Scientist: The target is MutT protein: MISIAGITRAARHSDGASSDFDLNPEVVLPGRRVLRDAAVLVGLMDAEEGPRILLTKRSSRLKHHPGQIAFPGGKTEEGETAESAALREASEEVGLSEASVLCHLPSHETVTGFTVTPILAEVPQFDPVPEAGEVAEVFSIPASHLLEPANYTIEARRWRGEWRRYYAVPYGPYYVWGATARILRGLAERVHEDRS
The starting antibody Fv is: VH: QVQLQQSGAELARPGASVKLSCKASGYTSTDASGSWVKQRTGQGLEWIGENLTFFDEIYHNEKFRGKATLTADKSSSTAYVQLSSLTSEDSAVYFCARQEMDSPEIYWGQGTLVTVSA VL: DVLMTQTPLSLPVSLGDQASISCRSSQSLLSRNGNNLLEWYLQKPGQSPKLLIYKASNRLSGVPDRFSGSGSGTDFTLKISRVEAEDLGVYYCFQLDYTLSTFGGGTKLEIK

Modelled complex:
């Protein structure tokens, strides 16, 4: 059985940053990019059958990422740390008042020009309060599912005249893909390697 | 077979906004991606931008930044472009296009005429 | 920005002639995987554009084999080996830069 302690231990093994282009090494964006900072909360909630990972489903009425499964998170404000940003966004989006930060996960670079710092944290039981108009659903998925590399598939879609590949990990009605899936898969690989 | 049906002609006054739609039918995927192209009478094609809805990424020709806003509704497989602060320079036919998921095919709408007059 | 220059602007022909249209980009369209991200379109009067050639040289299914695309990097050519009446219209080259796309100015193929 996967434990929060075991996940945390695996996460502390340093690994390289990831990006939306990991499966598409042939992509070369023109010019230099100035990346903006964002942070997300990878919240581990203890439960009787093992830890679960906190996720949101974005409102279908949003301009950006309607209905997408994502960690709580958002842009870092001026002078704000990644940990502070992740906790602030989680408070706003899901009503989370407390979390115990465990470590940082390797950063992730998005096609849209962000460097995302995932913050691994232990989250106590709480009553979610989805942010009206922004979050349609607050839920969790077992870490035993999301941290198993065998549960991931590689899918592809047309992108700017080429094919763009990405990871996906389905769970019931939920389809987790893109940056969220890549971050989770990186952690899953660490957990899998730590056990061997 | 894929068909793209665009909304009807628009007549607008300077300073107004219009929102054009492009609805796909015959697709096997739940996608609302769309490219938009402008053509003034007697002139060439100008690429406005592309909304890649699956990836939630929007690419703009800088000429149209602030002028054209691309949105979509996945549930109805409809792409939109909103043209704001209209001037006579915005009078044109606006085409939508969408690339097929499993082939190099690109499908085009019939075009929507926008006329801006005082 | 990528500048796309087409020549000629107008190409008068007789039916049955060969036609050749040039497209030049201000920077290379060759991707790291060896694809030239350039397309050719035909727009007939009163119609929407139609894709003819993708990745510089690949004919779309249903496009007659009298159409051929060639070139790499910055210089591209569309050839029509035997012009038919249905081929008349305006031809556009179109580049896909991963973040931007640009049409050429167009070449009108018309009867002498």
């Amino acid at each position: 059985m996967i434990s929060i302690a075991g996940i945390t231990r695996a996460a502390r093994h340093s690994d390289g940053a990831s990006s939306d282009f990991d499966l598409n090494p042939e992509v070369v964006l023109p010019g230099r990019r100035v990346l903006r900072d964002a942070a997300v909360l990878v919240g581990l909630m203890d439960a009787e059958e093992g830890p679960r990972i906190l996720l949101t489903k974005r409102s279908s009425r949003l301009k950006h990422h309607p209905g997408q499964i994502a960690f709580p998170g958002g842009k870092t404000e001026e002078g704000e740390t990644a940990e502070s940003a992740a906790l602030r966004e989680a408070s706003e989006e899901v009503g989370l008042s407390e979390a115990s930060v465990l470590c940082h996960l390797p950063s992730h670079e998005t096609v849209t020009g962000f460097t995302v710092t995932p913050i691994l944290a232990e989250v106590p039981q709480f009553d979610p309060v989805p942010e009206a108009g922004e979050v349609a659903e607050v839920f969790s998925i077992p870490a035993s599912h999301l941290l198993e590399p065998a549960n991931y598939t590689i899918e592809a879609r047309r992108w700017r005249g080429e094919w763009r590949r990405y990871y996906a990990v389905p769970y019931g009605p939920y389809y987790v893909w893109g940056a969220t899936a890549r971050i989770l898969r990186g952690l899953a690989e660490r957990v899998h390697e730590d056990r061997s | 077979q894929v068909q793209l049906q665009q909304s009807g002609a628009e007549l607008a006054r300077p300073g107004a906004s219009v929102k054009l739609s492009c609805k796909a039918s015959g697709y096997t995927s739940t996608d609302a991606s769309g490219s938009w192209v402008k053509q003034r009478t007697g002139q060439g094609l100008e690429w406005i931008g592309e909304n890649l809805t699956f990836f939630d990424e929007i690419y703009h020709n800088e000429k149209f930044r602030g002028k054209a806003t691309l949105t979509a509704d996945k549930s109805s497989s409809t792409a939109y472009v909103q043209l704001s602060s209209l001037t006579s320079e915005d009078s044109a036919v606006y085409f939508c296009a969408r690339q097929e998921m499993d082939s190099p095919e690109i499908y085009w709408g019939q075009g929507t005429l926008v006329t801006v007059s005082a | 920005d990528v500048l796309m220059t087409q020549t000629p602007l107008s190409l008068p022909v007789s039916l049955g002639d060969q036609a050749s249209i040039s497209c030049r980009s201000s920077q290379s369209l060759l991707s790291r995987n060896g694809n030239n991200l350039l397309e050719w379109y035909l727009q007939k009067p009163g119609q929407s554009p139609k894709l003819l050639i993708y990745k510089a040289s690949n004919r779309l299914s249903g496009v007659p084999d009298r159409f051929s695309g060639s070139g790499s990097g910055t210089d591209f050519t569309l050839k029509i080996s035997r012009v038919e009446a249905e081929d008349l219209g305006v031809y556009y080259c179109f580049q896909l830069d991963y973040t931007l796309s640009t049409f050429g100015g167009g070449t009108k193929l018309e009867i002498k």
Where does it sit?

Colleague: Mainly around the target's Arg157 to Tyr166 stretch. HC CDR2 also reaches His65 and Trp177, and the LC reaches Glu26 to Pro30. Numbering is sequential along each chain, and residues without HC or LC are the target's. All structures and binding outcomes here are computed, not measured.

Scientist: What does HC F54L+Q99E with LC D97S do?

Colleague: HC Phe54 rests against Arg157, Tyr166 and Trp177, HC Gln99 against Arg158, and the LC Asp97 backbone hydrogen-bonds to Arg160. Predicted affinity falls sharply, and no reliable pose emerges. Losing the aromatic ring may matter, but the changes cannot be separated.

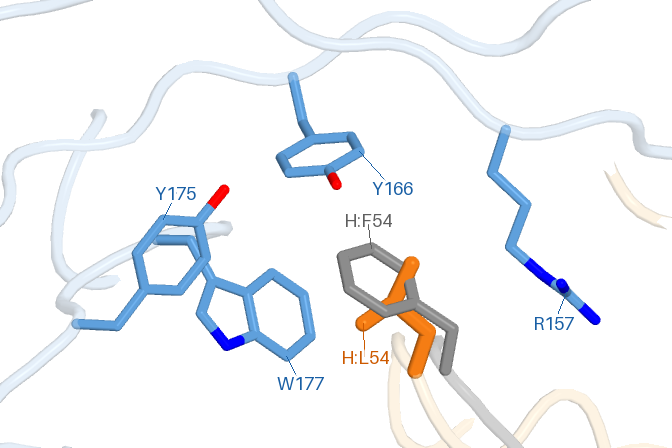
HC F54L by Arg157, Tyr166, Tyr175 and Trp177, with the old side chain gray, the new orange and the target blue. Throughout, dashed lines are the polar contacts of just the one model drawn; the text goes by what most predictions agree on, which may be fewer bonds.

Scientist: And LC L100T?

Colleague: LC Leu100 hydrogen-bonds to Arg160 through its backbone. The variant comes out ahead in the prediction and becomes the reference. Threonine keeps that bond, while HC Gln99 leaves Arg158, so the contacts do not explain the gain.

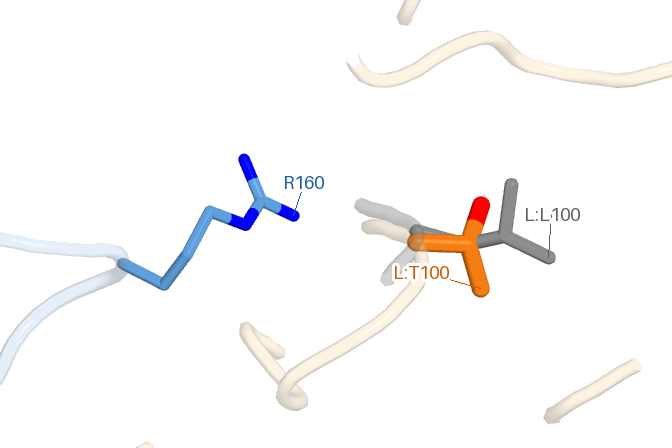
LC L100T beside Arg160.

Scientist: What about HC Y59V?

Colleague: HC Tyr59 lies against Trp159 and Arg160 and hydrogen-bonds to Trp159. Predicted affinity falls. Valine touches only Arg160, probably because it is too short for Trp159, and it has no hydroxyl to offer.

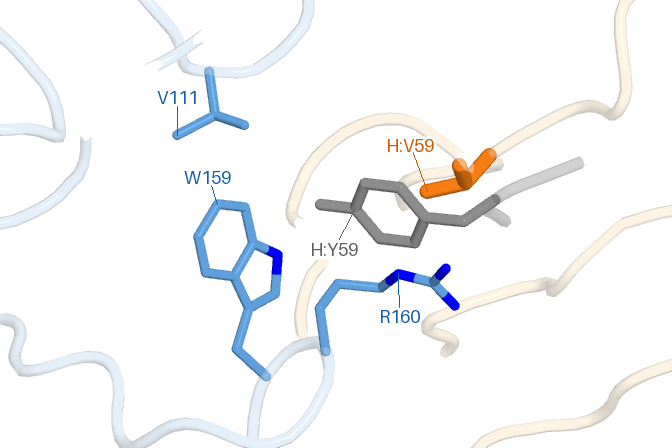
HC Y59V with Val111, Trp159 and Arg160.

Scientist: How does HC D56G with LC D97L+Y98W fare?

Colleague: HC Asp56 touches His64 and hydrogen-bonds to His65. LC Asp97 has its backbone bond to Arg160, and LC Tyr98 meets Val27, Val28 and Trp159. Predicted affinity rises, and all three changes enter the reference.

The glycine bonds to His65 backbone to backbone, and HC Ile58 now reaches Lys63 and His64. The leucine keeps the Arg160 bond and adds Val28 and Pro30, suitably nonpolar partners. The tryptophan spreads across Phe21, Asn24, Val27, Trp159 and Arg164. More buried nonpolar surface plausibly helps, though this variant cannot assign credit.

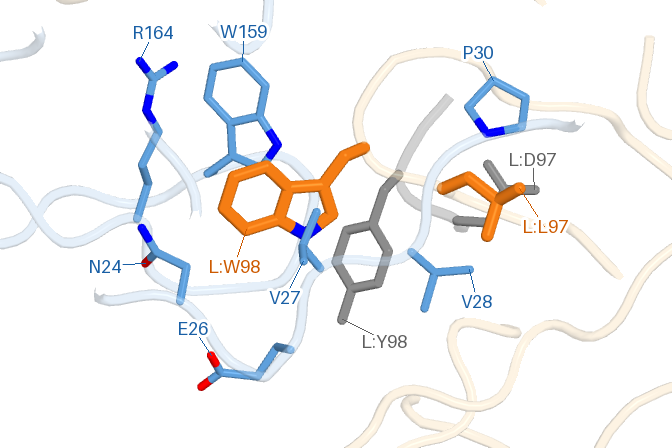
LC D97L+Y98W among Asn24, Val27, Val28, Pro30, Trp159 and Arg164.

Scientist: What happens with HC G56E and LC W98F+T100R?

Colleague: HC Gly56 and LC Trp98 hold the contacts just described, and LC Thr100 touches Pro30 and bonds to Arg160. This comes out far behind in the prediction. The glutamate turns to Gln68, the phenylalanine keeps only a backbone bond to Arg160, and the arginine finds no lasting partner. Any of these losses could be responsible.

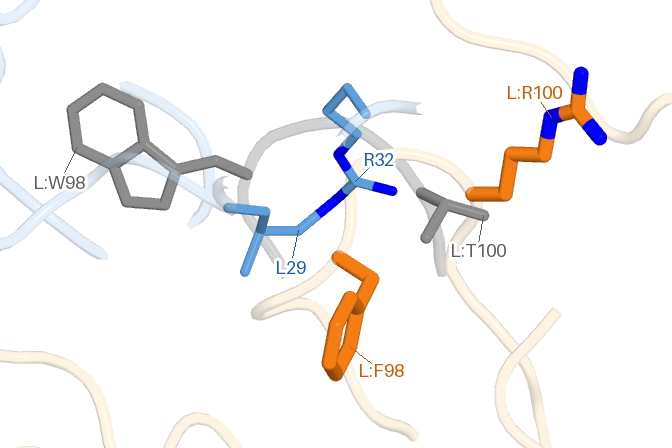
LC W98F+T100R near the target's Leu29 and Arg32, with the old binder laid onto the new pose.

Scientist: And LC W98Y alone?

Colleague: That restores the starting residue where LC Trp98 spans Phe21, Asn24, Val27, Trp159 and Arg164. Predicted affinity falls steeply. Tyrosine keeps the Arg160 backbone bond but otherwise meets only Pro30. With the change isolated, the larger indole ring looks important for bridging these two stretches of the target.

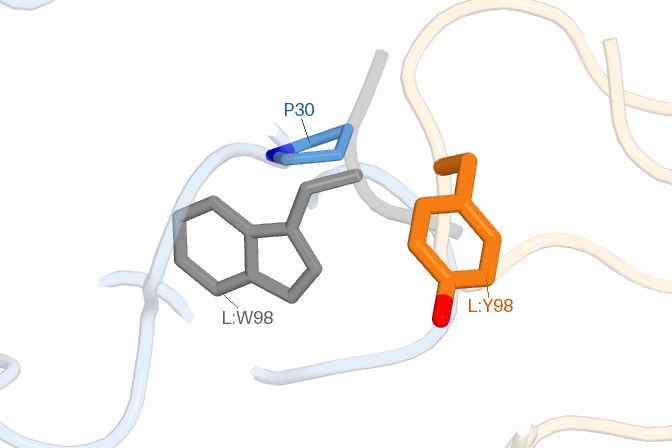
LC W98Y near Pro30, with the old binder laid onto the new pose.

Scientist: What about LC L97W?

Colleague: LC Leu97 sits against Val28 and Pro30, its backbone bonded to Arg160. The variant comes out behind in the prediction. Tryptophan retains only Val28, and LC Val2 and LC Gln27 lose contacts with Pro30 and Leu29 respectively. The bulky ring probably disturbs the fit against this loop.

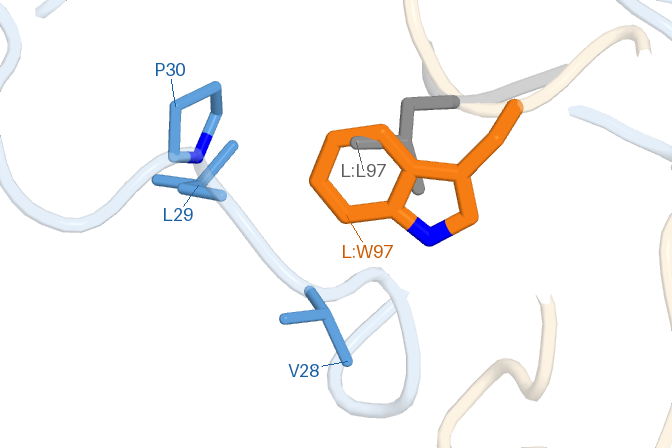
LC L97W beside the target's Val28, Leu29 and Pro30.

Scientist: How about HC P104R with LC N35D+L97I?

Colleague: HC Pro104 grazes Arg158, LC Asn35 grazes Glu162, and LC Leu97 holds Val28, Pro30 and Arg160. Predicted affinity is essentially unchanged, so the reference stays. The arginine forms a salt bridge with Glu162 and bonds to the Gly161 backbone, but sits near the like-charged Arg158. The aspartate only brushes Glu26, and the isoleucine keeps just Val28. Gains and losses may cancel.

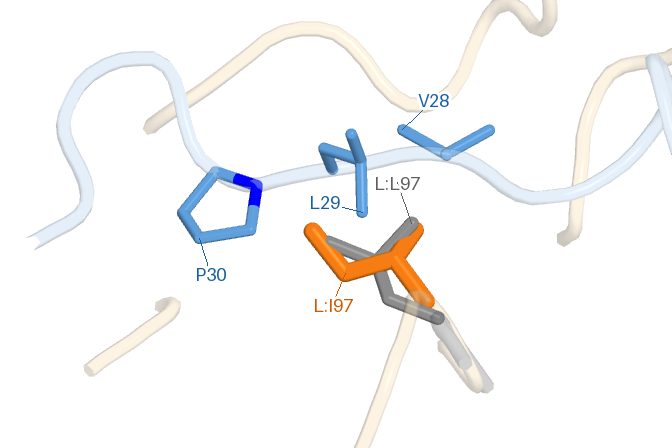
LC L97I beside the target's Val28, Leu29 and Pro30.

Scientist: What does HC G56A do?

Colleague: HC Gly56 makes the backbone bond with His65. With alanine, predicted affinity falls. The bond survives and the methyl touches His65, but HC Ile58 loses Lys63 and His64. Even a small side chain seems to shift how these loops meet.

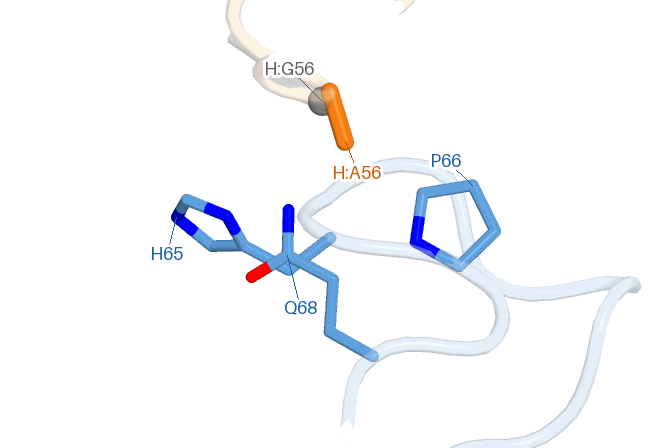
HC G56A with His65, Pro66 and Gln68.

Scientist: And LC L29I?

Colleague: LC Leu29 only skims Val28. The variant lands far behind in the prediction. Isoleucine has no stable target contact, and LC Val2 and LC Gln27 lose their hold around Pro30. Branching nearer the backbone may reshape LC CDR1, although the contacts hardly account for so large a drop.

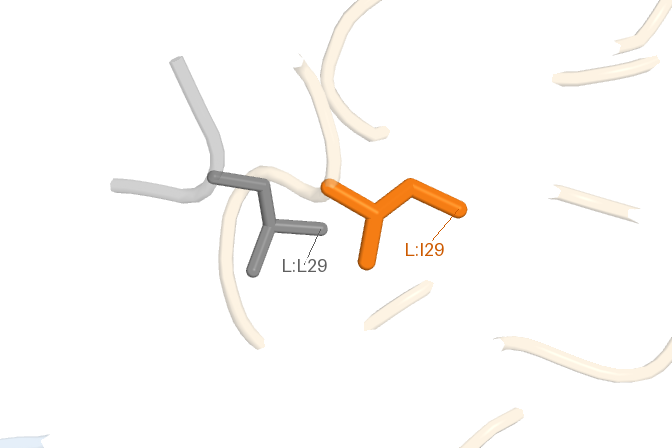
LC L29I, with no target residue close enough to draw.

Scientist: What about its neighbour, LC L30P?

Colleague: LC Leu30 also just brushes Val28. Predicted affinity falls. Proline makes no consistent target contact, and the same LC Val2 and LC Gln27 contacts disappear. Its ring restricts the backbone, which may alter the loop's shape.

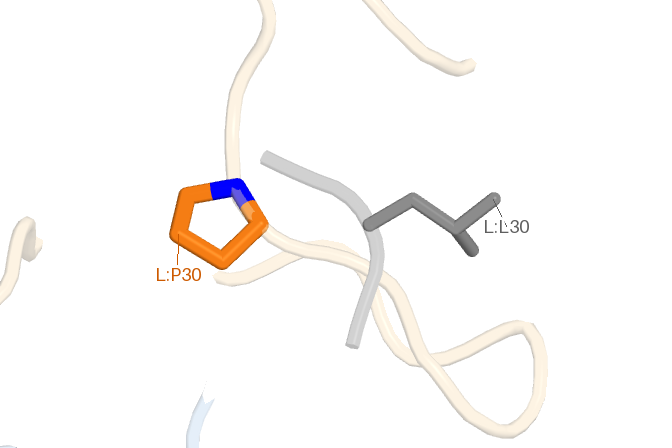
LC L30P, with no target residue close enough to draw.

Scientist: How does HC L52N fare?

Colleague: HC Leu52 leans on Trp159 and Arg160. Asparagine comes out ahead in the prediction, and the reference takes it on. It scarcely touches Trp159, but HC Phe55 and HC Gly56 gain backbone hydrogen bonds to His65. The benefit may be indirect, with a small polar residue letting HC CDR2 settle against His65.

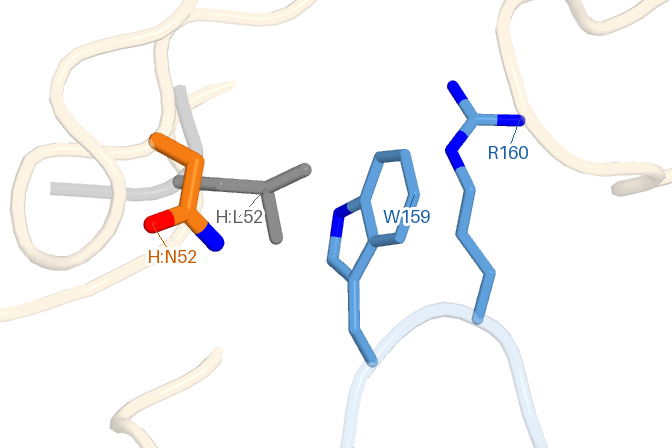
HC L52N beside Trp159 and Arg160.

Scientist: And HC E57L?

Colleague: HC Glu57 forms a salt bridge with Arg164 and touches His65 and Thr112, though it lies near the like-charged Asp20. Predicted affinity falls a long way. Leucine settles against Val111 and Trp159, but the salt bridge goes, as does the HC Phe55 bond to Gln68. Nonpolar contact apparently cannot replace the charge pair.

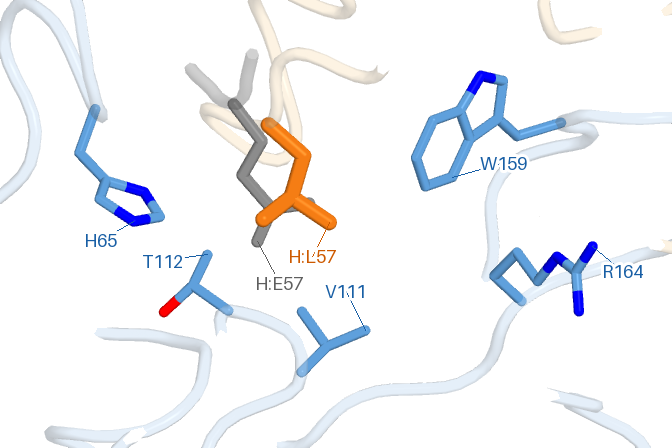
HC E57L among His65, Val111, Thr112, Trp159 and Arg164.

Scientist: What happens with HC N52E+F54I and LC S28V?

Colleague: HC Asn52 is just within reach of Trp159, HC Phe54 lies against Arg157 and Tyr166, and LC Ser28 grazes Val28. The prediction puts this far behind, with no trustworthy pose to inspect. Both variants that replace HC Phe54 end this way, which suggests the ring matters, but neither isolates it.

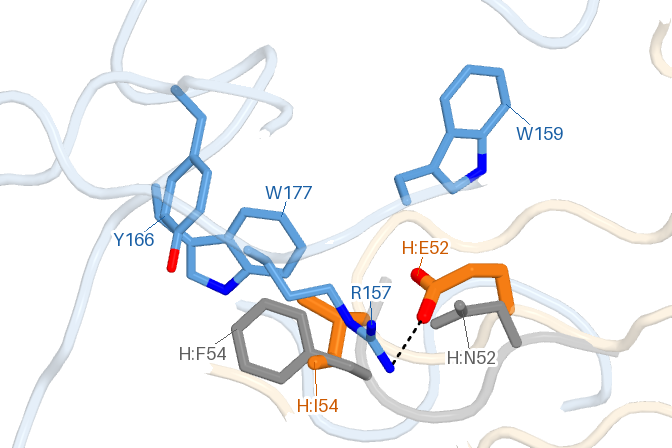
HC N52E+F54I with Arg157, Trp159, Tyr166 and Trp177.

Scientist: And LC S31T?

Colleague: LC Ser31 hydrogen-bonds to Glu162. Predicted affinity falls. Threonine keeps the bond and adds contact with Glu162, yet HC Glu50 loses its bond to Trp159 and HC Glu57 leaves His65. The extra methyl may nudge the whole pose, since the local contacts show no defect.

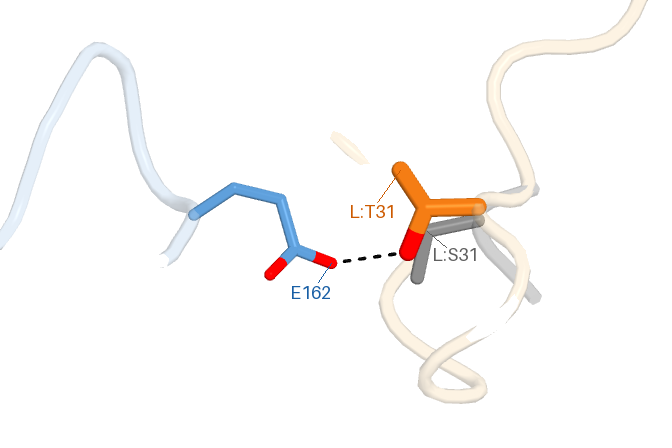
LC S31T beside Glu162, with the old binder laid onto the new pose.

Scientist: Which design is best overall?

Colleague: The one carrying HC L52N+D56G and LC D97L+Y98W+L100T. It comes out far ahead of the start in the prediction, with a confidently modelled interface.
Its sequence is: VH: QVQLQQSGAELARPGASVKLSCKASGYTSTDASGSWVKQRTGQGLEWIGENNTFFGEIYHNEKFRGKATLTADKSSSTAYVQLSSLTSEDSAVYFCARQEMDSPEIYWGQGTLVTVSA VL: DVLMTQTPLSLPVSLGDQASISCRSSQSLLSRNGNNLLEWYLQKPGQSPKLLIYKASNRLSGVPDRFSGSGSGTDFTLKISRVEAEDLGVYYCFQLLWTTSTFGGGTKLEIK

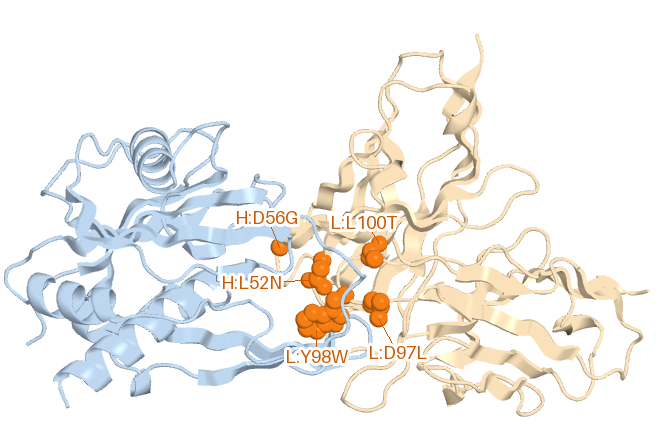
The whole final complex, target pale blue and binder pale orange, with side chains that differ from the start as orange spheres.

Scientist: So what does this target want from a binder?

Colleague: The predictions favor a large aromatic, LC Trp98, bridging Phe21 and Val27 to Trp159 and Arg164, with medium-sized, nonpolar LC Leu97 against Val28 and Pro30. They favor an acid at HC Glu57 for Arg164, an aromatic at HC Tyr59 for Trp159, and no side chain at HC Gly56 beside His65. Small polar residues suit HC Asn52, LC Thr100 and LC Ser31.

The best model also has HC Phe54 and HC Phe55 against Tyr166, and holds Arg160 with HC Glu50 and the LC CDR3 backbone. Support for keeping HC Phe54 is only indirect, and HC Phe55 and HC Glu50 are untested.

The predictions argue against shrinking LC Trp98 or HC Tyr59, trading the HC Glu57 charge for leucine, and adding bulk at HC Gly56, LC Leu97 or LC Ser31. They also favor leaving LC Leu29 and LC Leu30 alone, since residues that hardly meet the target may still shape the loops that do.